User: The target is the co-chaperone protein HscB homolog from Betaproteobacteria.

Target sequence: MEQEFVMQTMTHTNYFELFGLAPSYRIDMTLLENTFCRLQGELHPDRHASHSENERRMALQMSADVNDAYRTLRHPVSRAQCLIRLAGYAEAENSATVSPAFLTAQMEWREAIEEASAMQDIKVLEVLARRLRHKLTTQENELAAMLDEQGDFQAAALRMNELRFYEKLRNDIDDVIENMESTTSHGRV

Starting binder: MTPEEREELRAYGRRLIRHSPHFPPEFMGQVLRVIVGLLEEVDPELAEELRRAMERHVRAARRAAAA

Folding the sequences together gives this model.
Amino acid sequence: MEQEFVMQTMTHTNYFELFGLAPSYRIDMTLLENTFCRLQGELHPDRHASHSENERRMALQMSADVNDAYRTLRHPVSRAQCLIRLAGYAEAENSATVSPAFLTAQMEWREAIEEASAMQDIKVLEVLARRLRHKLTTQENELAAMLDEQGDFQAAALRMNELRFYEKLRNDIDDVIENMESTTSHGRV
Amino acid sequence: MTPEEREELRAYGRRLIRHSPHFPPEFMGQVLRVIVGLLEEVDPELAEELRRAMERHVRAARRAAAA
């Protein structure tokens, strides 16, 4: 019995097909990149200059589809979103509500960053950033298992939403560190 | 709900208001669903303050994206 994402008759909506990939969270990123470059080379307007208007229009549309698919599949969160939608769980994204306990953890992270920033303690900030990277890795491994092994798309939607909070947190701490290093190292040789 | 639980919920709401500008703005509806209903039973003014803080954050994020 086929339990894959249903290969629907909708051409170009299964982005994985454009790259010869099975729908999966863990994919061969080298294959994705190489296939993207090959397809864009084949679809370049120079290869179709002598073709009919319809053929040129189709090549341009396919090039746009390949670009959209590549942008979606190369980023972990949008790749997960694509898988959840392909499985028919698009509404889970809006209904998957983060818990109060999760929000408490997020506020604790931010309070620790604020305290370290107020003390201009770059070493503590770098420790927090490293711990956050480990947390992100753990969360991504769990998301991969939900999508690729368990087929639990409802749980995957919640985990994907939680990952977005951690990504924002990671970006914010990086900005704090960068700003402090720029300010403190300004007069250094 | 006990008086201790009510005060814990108020304190939680105040923490959320303080940190709301830093949450991903696309998830403000989720935060509202989880918390504002409970806060309205305990402290309707704080619940309204939380809602307004999150709406300001969403509006500010939309303005930044449009610029």

All structures and binding outcomes here are computed predictions, not measurements.

Rate binder mutations histidine 22 to asparagine and proline 24 to asparagine: predicted to help, hurt or neither? His22 hydrogen-bonds through backbone to target Arg110 and Lys168; Pro24 rests against target Arg164 and Phe165.

Expert: They hurt badly in the prediction, leaving no reliable binding mode. Either could be responsible, and the starting binder remains the parent sequence.

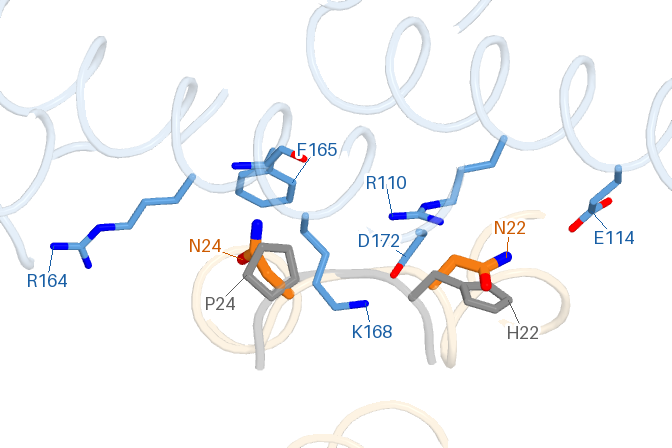
Asn22 and Asn24 overlaid on the parent's pose near Arg110 and Phe165, with old side chains gray, new ones orange and target residues blue. These views use one predicted model apiece and draw its polar contacts as dashes; some don't hold up in repeat predictions, and the text doesn't count them.

User: Does predicted binding get worse or better with arginine 15 to lysine, phenylalanine 23 to leucine and isoleucine 35 to valine? On the target, Arg15 pairs with Glu111, Phe23 contacts Phe165, and Ile35 grazes Pro100.

Expert: Much worse, most likely, with no trustworthy placement. These conservative swaps all shrink side chains, perhaps loosening the fit.

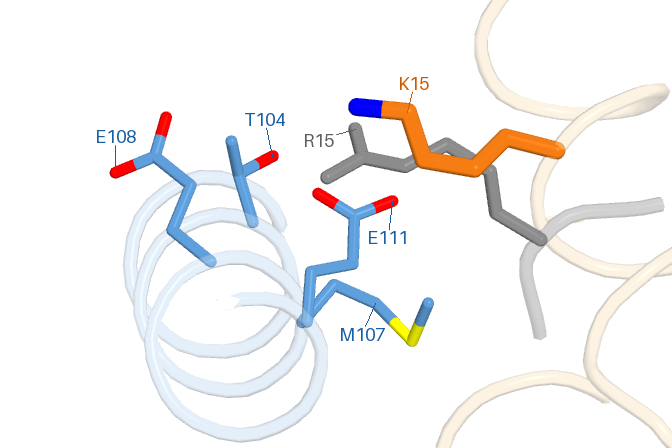
Arginine 15 to lysine, near target Met107 and Glu111.

User: Would tyrosine 12 to methionine, phenylalanine 27 to tyrosine and glutamine 30 to serine be a step backward? Tyr12 touches target Pro100 and Met107, Phe27 meets Asn161, Arg164 and Phe165, and Gln30 makes only glancing contacts.

Expert: No, more like standing still in the prediction, so the parent sequence stays. Met12 keeps the packing but loses a hydrogen bond to Pro100's backbone. Tyr27 trades Phe165 contact for a hydrogen bond to Asn161, and Ser30 bonds to target Asn94's backbone. Gains and losses may cancel.

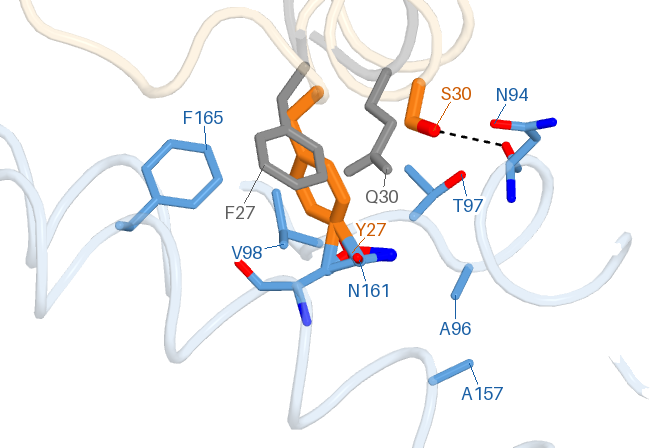
Tyr27 and Ser30 near target Asn94, Asn161 and Phe165.

User: Rate phenylalanine 23 to leucine with isoleucine 35 to lysine, at the positions beside target Phe165 and Pro100.

Expert: They are predicted to hurt greatly, and docking becomes uncertain. Leu23 is again a suspect, though lysine could also disturb the binder's second helix.

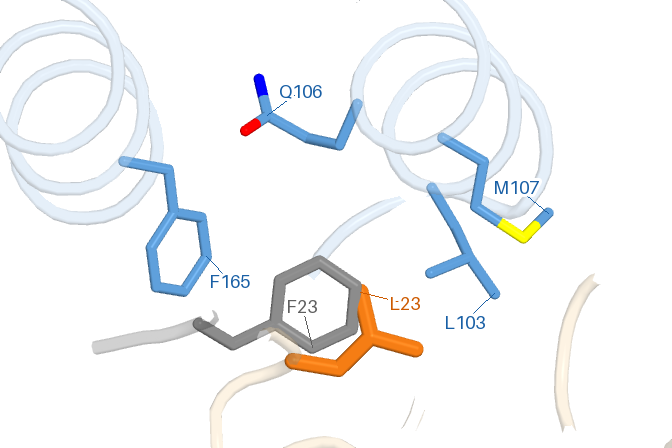
Phenylalanine 23 to leucine, near target Leu103 and Phe165.

User: Worse or better with tyrosine 12 to histidine and leucine 16 to serine? Both original residues lie against target Met107.

Expert: Far worse, most likely, with no dependable pose. Polar replacements probably cover that greasy methionine poorly.

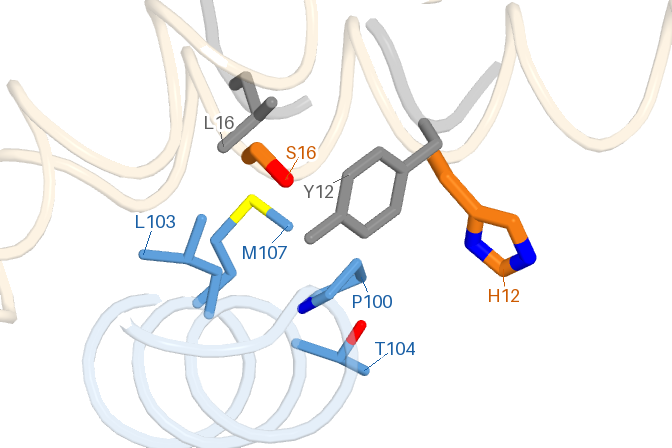
His12 and Ser16 overlaid on the parent's pose near target Pro100 and Met107.

User: Would proline 24 to lysine, beside target Arg164 and Phe165, be a step backward?

Expert: Yes, predicted binding worsens sharply, and no convincing complex forms. This single mutation suggests that proline's rigid ring shapes the binder's loop; positive charge near Arg164 may add to the cost.

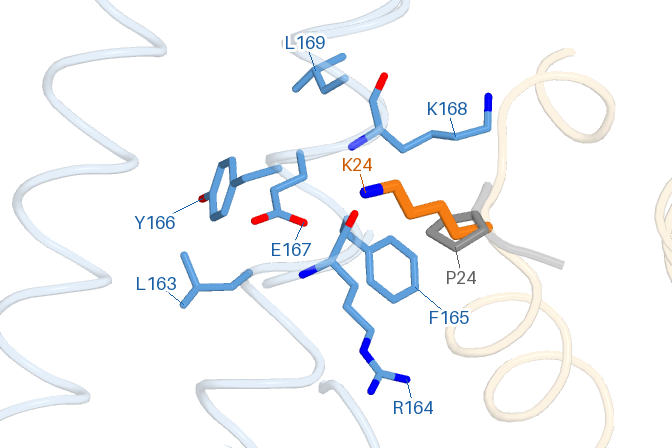
Lys24 overlaid on the parent's pose near target Arg164, Phe165 and Lys168.

User: Rate leucine 16 to phenylalanine, proline 24 to leucine and phenylalanine 27 to tryptophan. Leu16 contacts target Met107; the others share Arg164 and Phe165.

Expert: They hurt heavily in the model, which cannot settle on a placement. Losing proline might suffice, but the larger rings could also crowd the interface.

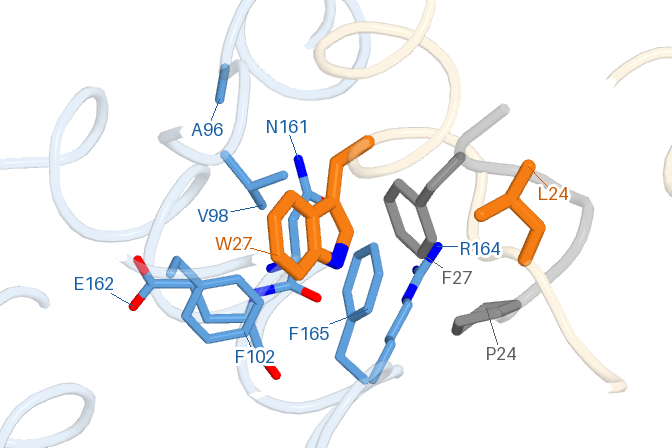
Trp27 and Leu24 overlaid on the parent's pose near target Arg164 and Phe165.

User: Worse or better with tyrosine 12 to glutamate and arginine 33 to aspartate? Tyr12 covers target Pro100 and Met107, while Arg33 brushes Asn94.

Expert: Better, most likely, and this variant becomes the parent sequence. Glu12 hydrogen-bonds to target Thr104, while Asp33 has no lasting contact. Binder Phe23 gains Gln106 and Val34 gains Leu103, so a subtle repositioning may contribute. Neither mutation can take sole credit.

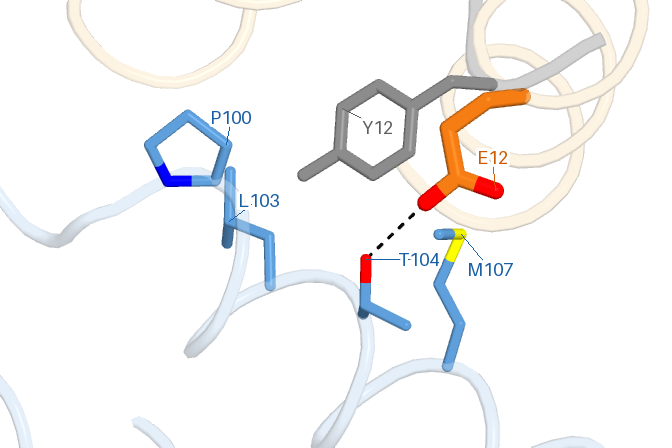
Tyrosine 12 to glutamate, near target Pro100, Thr104 and Met107.

User: Would glutamate 12 to phenylalanine, phenylalanine 27 to methionine and valine 34 to tyrosine be a step backward? Glu12 bonds to target Thr104, Phe27 meets Asn161, Arg164 and Phe165, and Val34 touches Pro100 and Leu103.

Expert: No, a predicted step forward, and all three join the parent sequence. Phe12 lies across target Pro100, Leu103 and Met107, Met27 keeps the same partners, and Tyr34 contacts Thr97 and Pro100. Fuller coverage of this nonpolar patch plausibly helps, though the mutations' effects are inseparable.

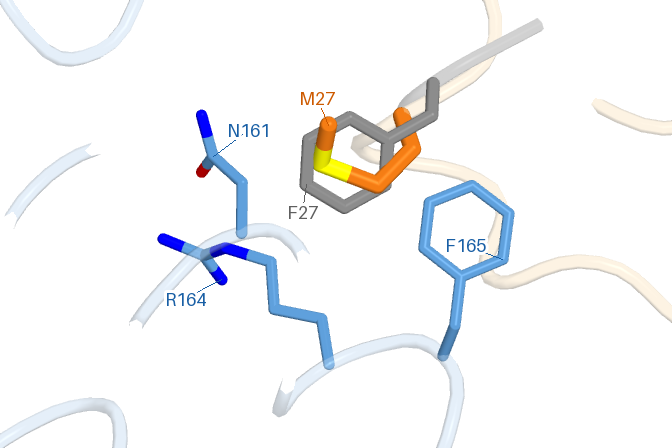
Phenylalanine 27 to methionine, beside target Asn161, Arg164 and Phe165.

User: Rate histidine 22 to leucine. His22 leans on target Arg110, with backbone hydrogen bonds to it and Lys168.

Expert: It is predicted to hurt severely. Leu22 retains the Arg110 contacts, but the Lys168 bond disappears, and binder Glu26 and Gln30 also lose contacts. Histidine may position the following loop better among these charged neighbors.

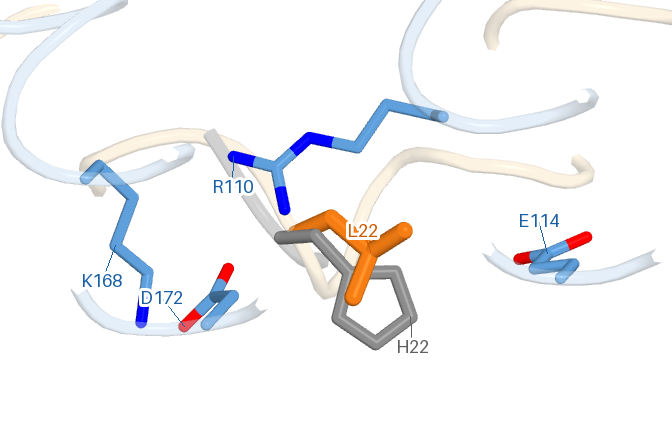
Histidine 22 to leucine, near target Arg110 and Lys168.

User: Worse or better with arginine 15 to tyrosine? Arg15 lies along target Met107 and forms a salt bridge with Glu111.

Expert: Much worse, most likely, without a credible pose. Tyrosine cannot form that salt bridge, which probably anchors the binder's first helix.

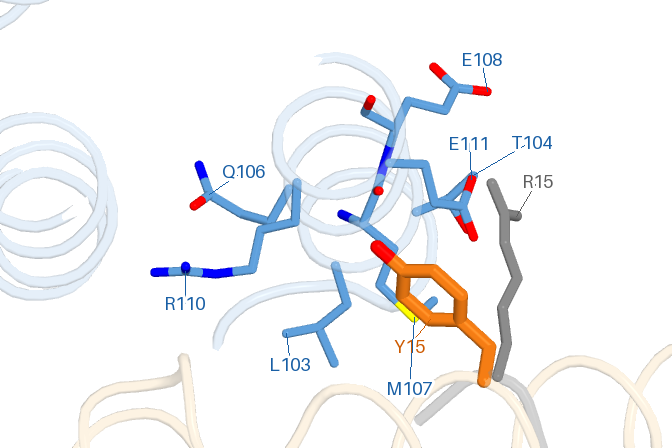
Tyr15 overlaid on the parent's pose near target Met107 and Glu111.

User: Would phenylalanine 12 to leucine, histidine 19 to tyrosine and tyrosine 34 to valine be a step backward? Phe12 and Tyr34 flank target Pro100, and His19 hydrogen-bonds to Glu111.

Expert: Yes, predicted binding worsens. Val34 keeps its partners, but Leu12 only skims target Thr104 and Met107. Tyr19 bonds to Glu114 instead, and binder Arg18 loses its Glu111 salt bridge. Thinner packing and altered polar pairing could both contribute.

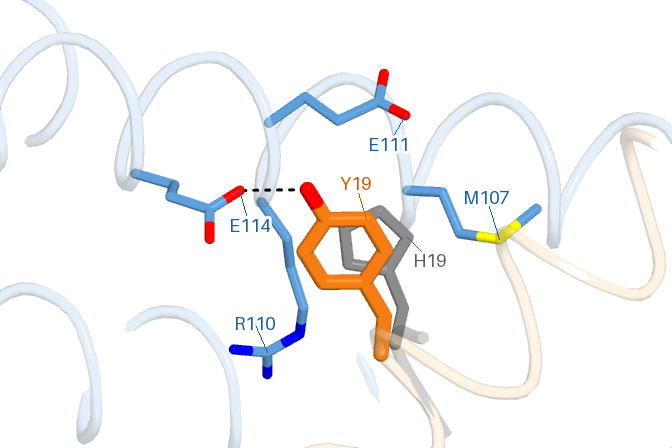
Histidine 19 to tyrosine, near target Glu111 and Glu114.

User: Rate arginine 18 to glutamate, phenylalanine 23 to leucine and tyrosine 34 to lysine. Arg18 pairs with target Glu111 and Glu114, Phe23 touches Leu103 and Phe165, and Tyr34 meets Thr97 and Pro100.

Expert: They hurt greatly in the prediction, leaving the placement unresolved. Glu18 would likely repel the target's glutamates, but the two lost rings may matter too.

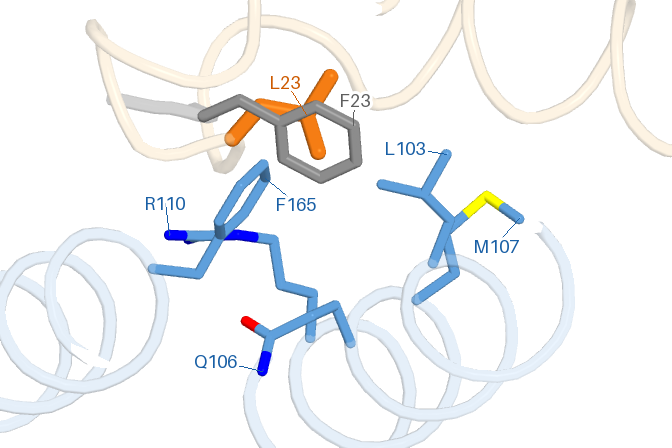
Leu23 overlaid on the parent's pose near target Leu103 and Phe165.

User: Worse or better with glutamate 26 to alanine? Glu26 now forms a salt bridge with target Arg164.

Expert: Worse, most likely. Ala26 still touches Arg164, so the missing charge pair is the probable cause.

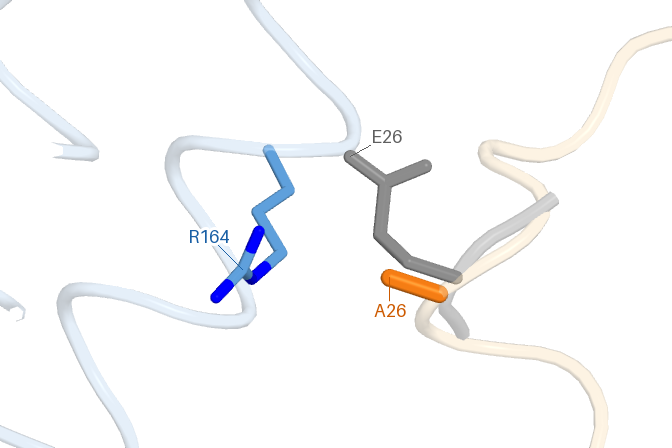
Glutamate 26 to alanine, beside target Arg164.

User: Would serine 20 to leucine be a step backward? Ser20 has no persistent target contact.

Expert: No, a predicted step forward, giving a new parent sequence. Leu20 also stays off the target, but binder Phe23 gains Gln106 and Arg110, and Val31 gains Val98, while Gln30 loses hydrogen bonds. Leucine may steady the helix and adjoining loop, although the contacts cannot establish that.

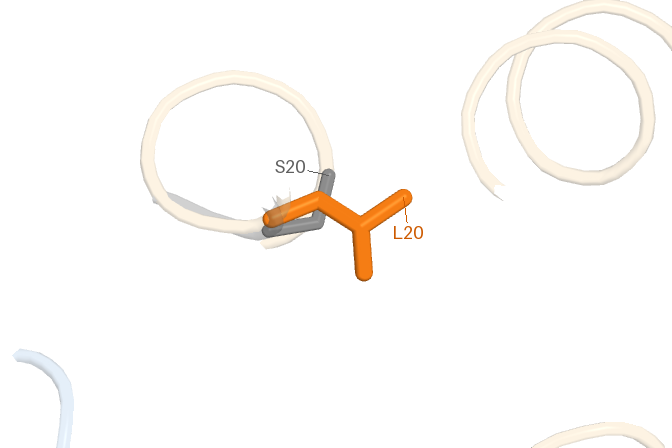
Serine 20 to leucine, with no target residue close enough to draw.

User: Rate leucine 16 to tyrosine, histidine 19 to leucine and phenylalanine 23 to tyrosine. Leu16 and His19 touch target Met107, His19 bonds to Glu111, and Phe23 contacts Leu103, Gln106, Arg110 and Phe165.

Expert: They are predicted to hurt badly. Tyr23 adds hydrogen bonds to target Gln106 and Arg110, but Tyr16 leaves Met107, Leu19 loses Glu111, and binder Pro24 loses Arg164 and Phe165. The new bonds apparently cannot offset those losses.

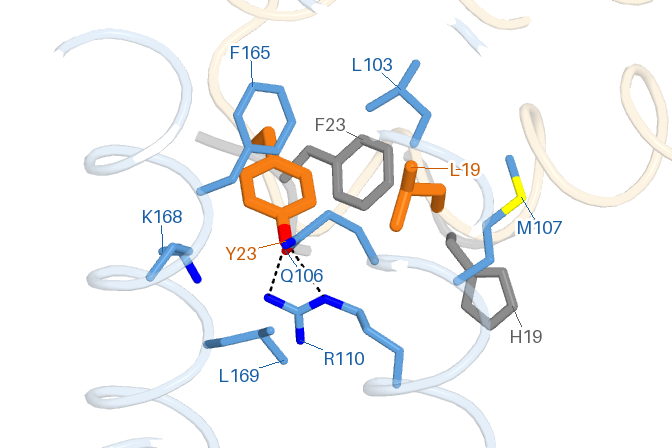
Tyr23 and Leu19 near target Gln106, Met107, Arg110 and Phe165.

User: Which design comes out best, and what does this target want?

Expert: The best carries Phe12, Leu20, Met27, Asp33 and Tyr34, and is predicted to bind far better than the start, with a confidently modelled interface.

Final binder: MTPEEREELRAFGRRLIRHLPHFPPEMMGQVLDYIVGLLEEVDPELAEELRRAMERHVRAARRAAAA

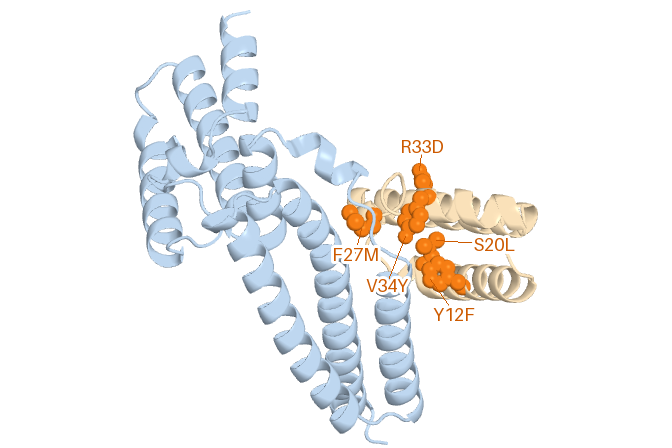
The final complex, with target pale blue, binder pale orange and side chains differing from the start as orange spheres.

The predictions favor nonpolar coverage of target Pro100, Leu103 and Met107, supplied by binder Phe12, Leu16 and Tyr34, though position 12 also accommodates methionine or glutamate in combination with other mutations. Around target Phe165 they favor Phe23, rigid Pro24 and a hydrophobic residue such as Met27, with Leu20 helping away from the interface.

They also favor complementary polar partners: binder Arg15, Arg18 and His19 facing target Glu111 and Glu114, His22 beside Arg110 and Lys168, and Glu26 opposite Arg164.

Single mutations argue against Tyr15, Leu22, Lys24 and Ala26. Replacing Leu16, Arg18, His19 or Phe23 also looks risky, though that evidence comes only from combined mutations.